Substitutions in a minibinder for acyl-coenzyme A thioesterase 13

A tryptophan projects from a helix near the start of the target, acyl-coenzyme A thioesterase 13 from jawed vertebrates, marking a site that also takes in loops and strands. The binder is a 93-residue miniprotein. All structures and binding effects here are predicted by computation, not measured in a laboratory.

Target sequence: MIWLKKAKTLLEWVMHSGNIHSFDRNLEKMTVVSAAPGKVICEMKVEEQHTNKIGTLHGGLTATLVDVVSSLALLCTERGVSGVSVDMNITYLSTAKIGDDILITAHILKEGRSLSFASVDLTNKATGKLIAQGRHTKHMGNTPFEGNEKKSNNECPEST

Starting binder: GEIISETKPFKVGDDEYVVIKERIPVIDSEDEFLVHTQIKRVSDGLVVFERFLGLDENDPEENEYRTKPPETIEEAKKWLEEYGEKYVREAEQ

The predicted pose of the binder on its target:
């Protein structure tokens, strides 16, 4: 399975099959434009529902984008586990307005045994201007997934 | 997606849990799906473990079983007893 198909499938699942009370319909028009192991790029056009009363991208939505897209990037690794947030830091650098297309670029900087570290950049697609930068640390669970310590996938048993 | 299995509720400590497996069709593919495995606390629906694995019944190289998720009640209890108390507390944050 190519990583782009996995990322698109996961985003679709989150938007339409996940917990609806934790899901903001503001993200339903976000699309995955690129995916590779530990890296996901999404695109979204800023529309009225995405903005505060001043007409600029809502800071809370920016935080949601950092969370969702970095989580997609984590799921787009061979480990494939979700995690729980330990720390999320966002620096708001400039604004985005109605009509802007934004890119949300998430990159797993490091995946340790129990912690993952991700960066997320929000940029204006047309100008390249940096809108916000996020860092997201997740705990993946120090788990008895003996597969992390097992031999390669090539040695998977033929049984079952 | 389609739920392919769900355990009966089982107790670990003061809480009850279920293990749920769900098949999610891969977008733009006829032969690929993700298997979503989760351990969920019954009382509030908190997901304390989840994993998405890509499975293609016609492509064994994509059927990676290097890390097998807990799928049975016994496997899930073992996971929760050894690791889950700390992980559940962090997930509640």
């Amino acid at each position: 399975m190519i990583w782009l198909k996995k990322a698109k499938t996961l985003l679709e699942w989150v938007m339409h099959s996940g917990n609806i009370h934790s899901f903001d319909r503001n993200l339903e028009k976000m699309t995955v434009v690129s995916a590779a192991p530990g890296k996901v790029i999404c695109e979204m056009k800023v529309e009225e529902q995405h903005t505060n009363k001043i007409g600029t991208l809502h800071g809370g939505l920016t935080a949601t984008l950092v969370d969702v897209v970095s989580s997609l990037a984590l799921l787009c690794t061979e480990r494939g586990v979700s995690g729980v947030s330990v720390d999320m830091n966002i620096t708001y650098l400039s604004t985005a307005k109605i009509g802007d297309d934004i890119l949300i670029t998430a990159h797993i900087l490091k995946e340790g045994r129990s912690l993952s570290f991700a960066s997320v950049d929000l940029t204006n697609k047309a100008t390249g201007k940096l809108i916000a930068q996020g860092r997201h640390t997740k705990h993946m669970g120090n788990t008895p997934f003996e597969g992390n310590e097992k031999k390669s996938n090539n040695e998977c048993p033929e049984s079952t | 997606g389609e739920i392919i299995s769900e355990t009966k509720p089982f107790k670990v400590g003061d809480d009850e849990y279920v293990v749920i497996k769900e098949r999610i069709p891969v977008i733009d593919s006829e032969d690929e799906f993700l298997v979503h495995t989760q351990i969920k606390r019954v009382s509030d629906g908190l997901v304390v473990f989840e994993r998405f694995l890509g499975l293609d019944e016609n492509d064994p190289e994509e059927n990676e079983y290097r890390t097998k998720p807990p799928e049975t009640i016994e496997e899930a209890k073992k996971w929760l007893e050894e690791y889950g108390e700390k992980y559940v507390r962090e997930a509640e944050q």

At the start, binder Glu22, Ile24, His36 and Phe52 surround target Trp13. The binder's fifth strand runs along target Arg79 to Ser82, and its second helix meets target Val84 and His139. Each variant is built on the running best and compared with it.

What does E50T do in the fifth strand?

Result: Computed binding goes down sharply. Binder Glu50 lies against target Ser82 and hydrogen-bonds to it. Threonine may be too short to do the same, but the variant cannot be placed reliably, so its contacts are unknown.

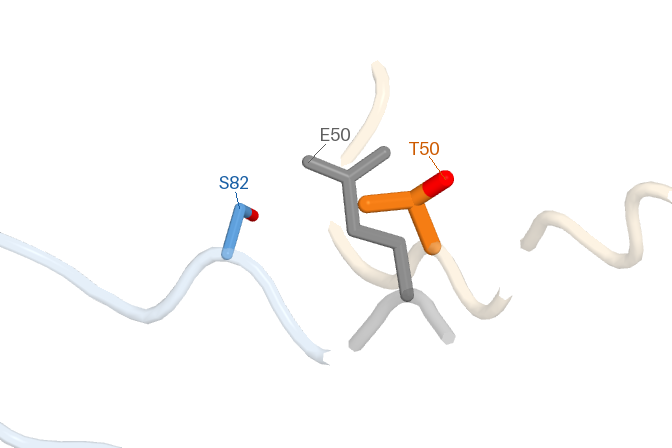
E50T beside target Ser82, with the old side chain gray, the new one orange and target residues blue. Dashes in these pictures mark polar contacts in a single prediction; only those that persist from model to model count as bonds in the text.

How does I24M + F49L + E50T + W79Q fare?

Result: It is far inferior by the score. The original binder residues touch target Trp13 through Ile24 and Ser82 through Glu50, while Phe49 and Trp79 make little contact. No dependable complex emerges, and E50T alone could account for the drop.

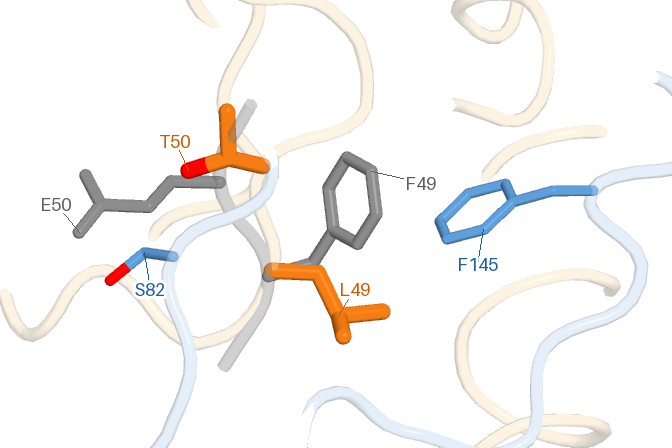
E50T and F49L, overlaid on the earlier pose, with target Ser82 and Phe145.

What happens when E64R reverses a charge in the first helix?

Result: Computed binding is essentially unchanged. Binder Glu64 has no stable partner on the target, and arginine only grazes target Glu78, probably too lightly for the opposite charges to matter.

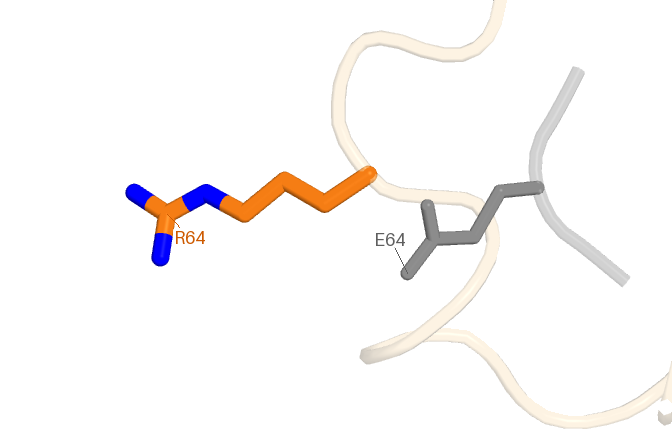
E64R, with the old binder overlaid on the new pose.

What comes of E22Y + I27Q + E62M + Y83T?

Result: The set is computed to be strongly unfavorable. It alters binder Glu22, which hydrogen-bonds to target Trp13; binder Ile27, which rests on target Lys8, Thr9 and Glu12; and binder Tyr83, which covers target Asn142 and Pro144. The new arrangement is uncertain, and no single substitution can be blamed.

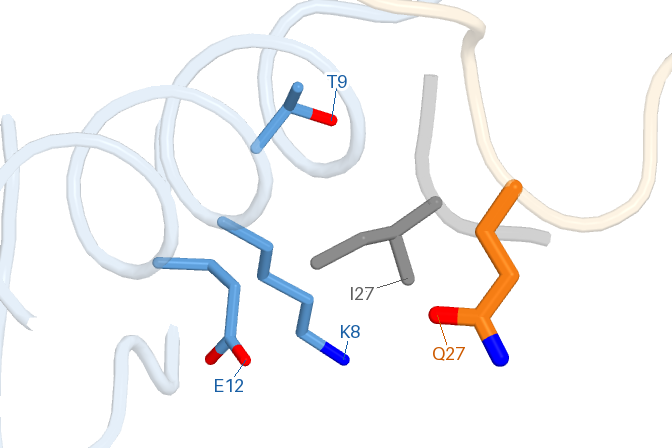
I27Q, overlaid on the earlier pose, with target Lys8, Thr9 and Glu12.

What does Y87I do in the second helix?

Result: Computed binding holds level, so the starting binder remains the running best. Isoleucine touches target Val84 and Gly141 as tyrosine does, suggesting that this patch does not require an aromatic ring.

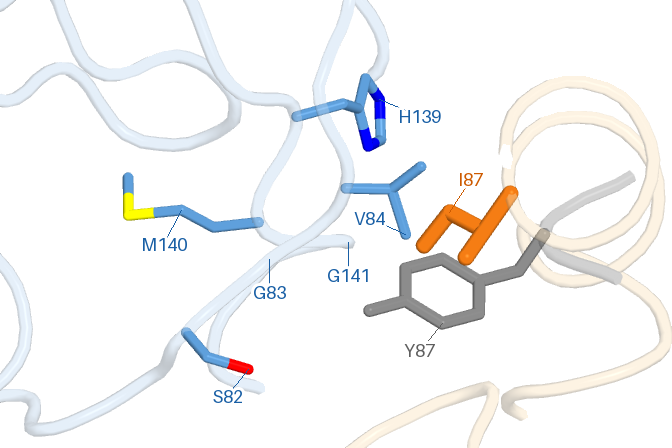
Y87I with target Val84, His139, Met140 and Gly141.

How does Y87M compare?

Result: Computed binding goes up, making this the running best. Binder Met87 keeps contact with target Val84 and trades Gly141 for His139 and Met140, perhaps because a flexible nonpolar chain fits there more closely. As the binder shifts, its Lys86 gains a hydrogen bond to target His139, while its Glu22 loses the one to target Trp13.

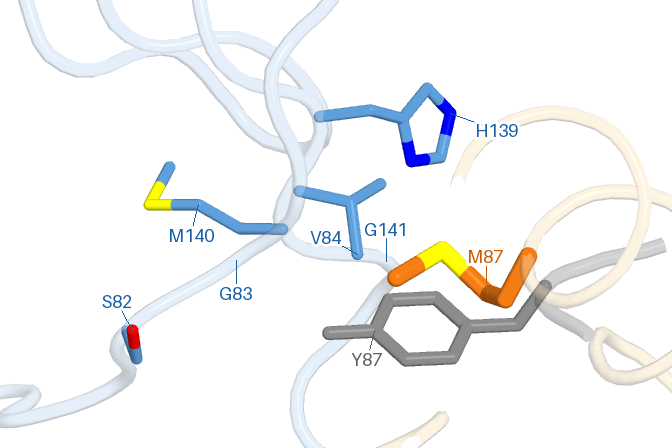
Y87M with target Val84, His139, Met140 and Gly141.

And M87E at the same position?

Result: This variant is far inferior by the score, and methionine stays. Binder Glu87 leaves the patch around target Val84 and hydrogen-bonds to the backbone of target Thr143. The fifth strand also loses its backbone bonds to target Gly80 and Ser82. Burying a charge against a largely nonpolar surface is probably too costly.

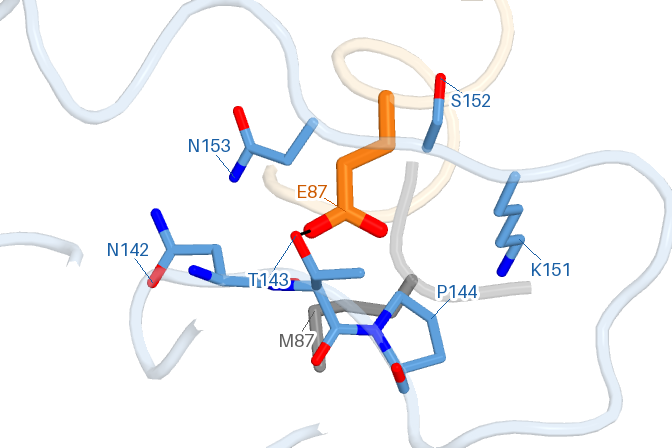
M87E near target Asn142, Thr143 and Pro144, with the old binder overlaid on the new pose.

What is the effect of R66I in the first helix?

Result: It is computed to be unfavorable. Neither side chain holds steadily to the target, so direct contacts do not explain this. The effect may come through a shift that costs hydrogen bonds to target Ser82 and His139.

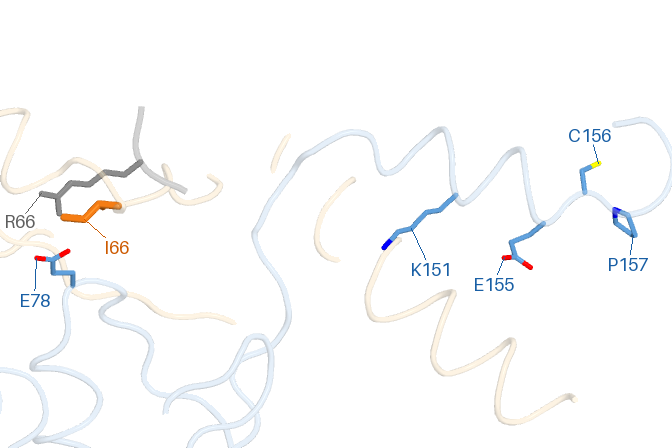
R66I with target Glu78, Lys151 and Pro157.

What does V26T change in a binder loop?

Result: Computed binding stays about the same, and valine is retained. Threonine, similar in shape, still meets target Lys5 and adds Thr9, so this spot seems to tolerate a hydroxyl.

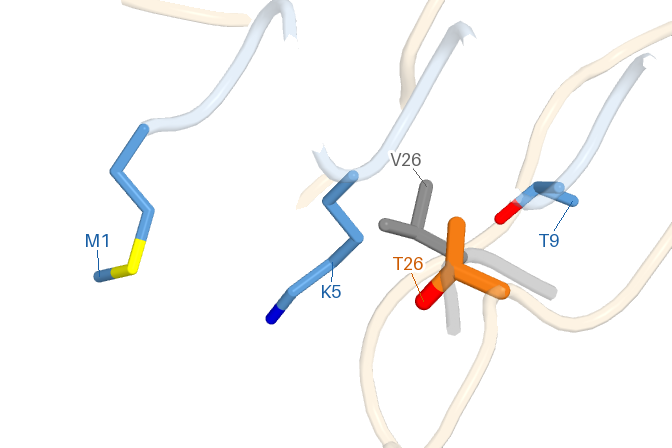
V26T with target Met1, Lys5 and Thr9.

How does K68G fare in the first helix?

Result: It is superior by the score and joins Y87M in the running best. Binder Lys68 only brushes target Phe145, and glycine makes no lasting contact. The binder resettles, bringing its Leu55 against target Lys5 and Lys6 and its Glu57 into a hydrogen bond with target Trp3, while hydrogen bonds to target Ser82 and His139 lapse. The benefit is probably indirect.

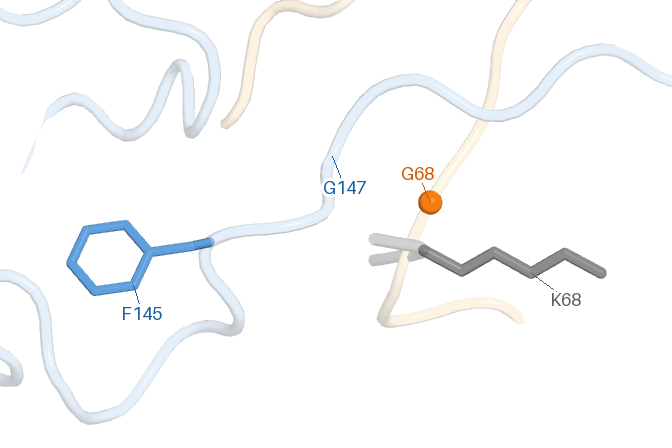
K68G with target Phe145 and Gly147.

What follows from H36A + R51L + E57P + E62G?

Result: Computed binding goes down steeply. Binder Ala36 no longer reaches target Trp13. Binder Leu51 still touches target Val81 but lacks arginine's hydrogen bonds to the target backbone at Arg79 and Pro144. Binder Pro57 drops the bond to target Trp3, and binder Gly62 loses a faint contact. Any of these losses may contribute.

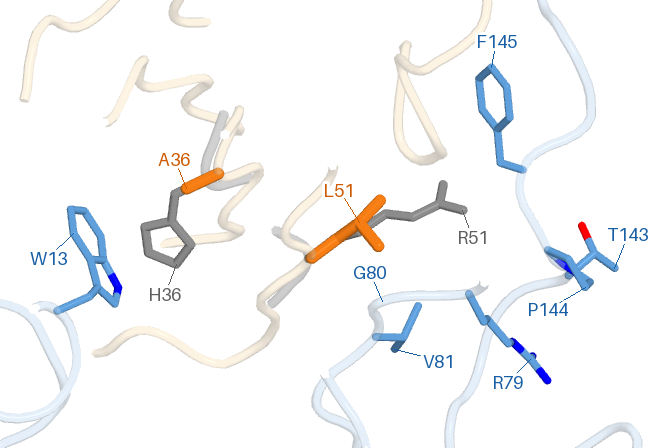
R51L and H36A with target Trp13, Arg79, Val81 and Pro144.

What happens when K86E reverses a charge in the second helix?

Result: It is computed to be roughly neutral and is not kept. Both side chains lie against target His139, and glutamate adds a hydrogen bond to it. Lost contacts with target Trp3, Lys5 and Lys6 may offset that gain.

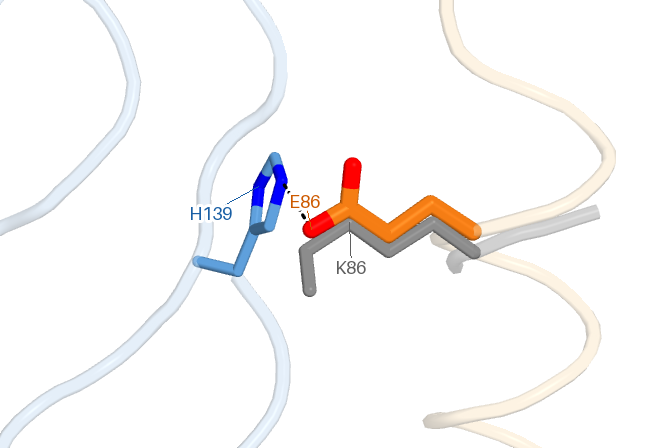
K86E beside target His139.

What about R66Y?

Result: The score does not separate it from the running best, so arginine stays. Binder Arg66 now touches target Asn148, whereas tyrosine finds no regular partner. The contacts leave unclear why tyrosine is tolerated when isoleucine, in an earlier background, is not.

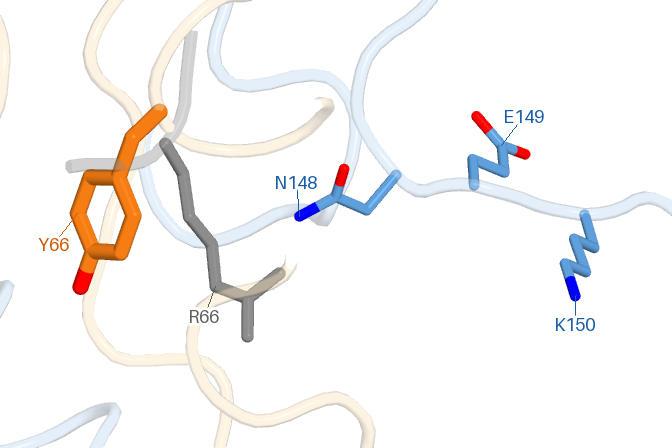
R66Y with target Asn148, Glu149 and Lys150.

What does D59E do in a binder loop?

Result: Computed binding goes down. Neither acid engages the target consistently. The binder shifts and its Glu57 loses the bond to target Trp3, but neutral variants lose that too, so the cause is unresolved.

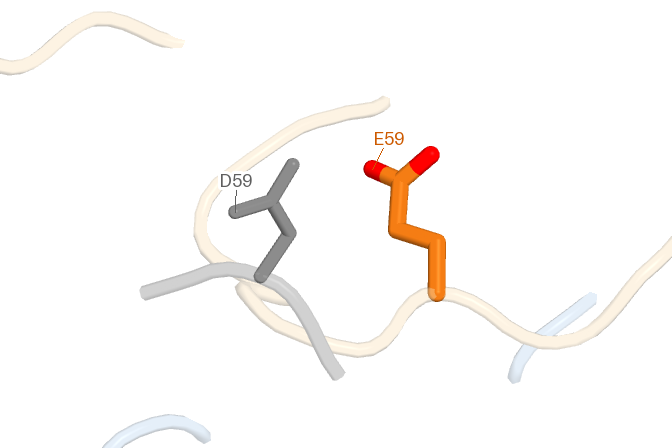
D59E, with the old binder overlaid on the new pose.

How does L53V + G68K + P70F + E90L compare?

Result: The set is computed to be favorable and becomes the running best. Binder Leu90 covers target Val84, Val86 and His139, where glutamate meets only Val84, and binder Phe70 gains contact with target Pro144. Binder position 53 gives up target Gly147, and both Val53 and the restored Lys68 merely skim the target. Added nonpolar contact plausibly helps, though no substitution is tested alone.

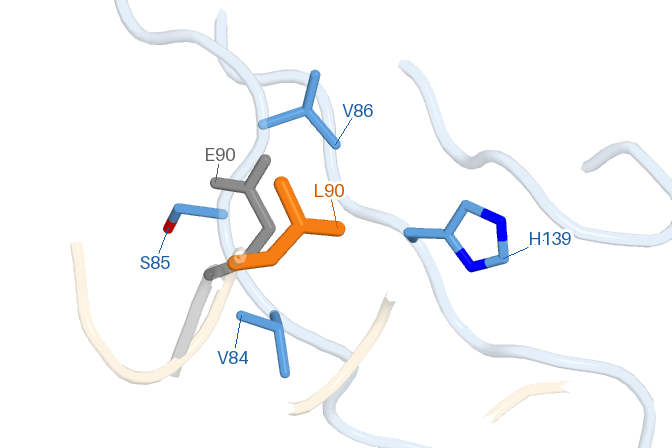
E90L with target Val84, Ser85, Val86 and His139.

This last variant is the overall best, with computed binding far above the start. Its net substitutions are L53V + P70F + Y87M + E90L.

Final binder: GEIISETKPFKVGDDEYVVIKERIPVIDSEDEFLVHTQIKRVSDGLVVFERFVGLDENDPEENEYRTKPFETIEEAKKWLEEYGEKMVRLAEQ

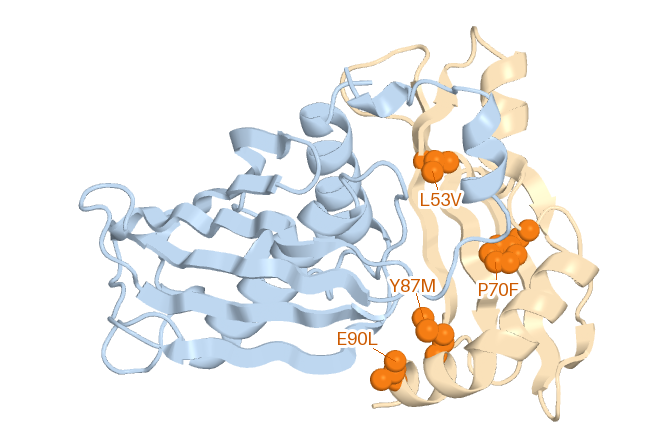
The final complex, with the target pale blue, the binder pale orange and side chains that differ from the start as orange spheres.

What does this target want from a binder?

The predictions favor nonpolar side chains over target Val84 and His139, most clearly methionine at binder position 87. Binder Leu90 on that patch and Phe70 on target Pro144 are supported only as part of a group. They also favor designs that keep binder Ile24, Ile27, Leu34, His36 and Phe52 against the target helix bearing Trp13, binder Glu50 and Arg51 hydrogen-bonding along the target's Arg79 to Ser82 loop, and binder Tyr83 on target Asn142, although only Glu50 among these is probed singly.

On the binder, the predictions argue against glutamate at 87, threonine at 50, and replacing several established contacts at once. Isoleucine at 66 and glutamate at 59 also lower computed binding, so even positions without a steady target contact deserve care.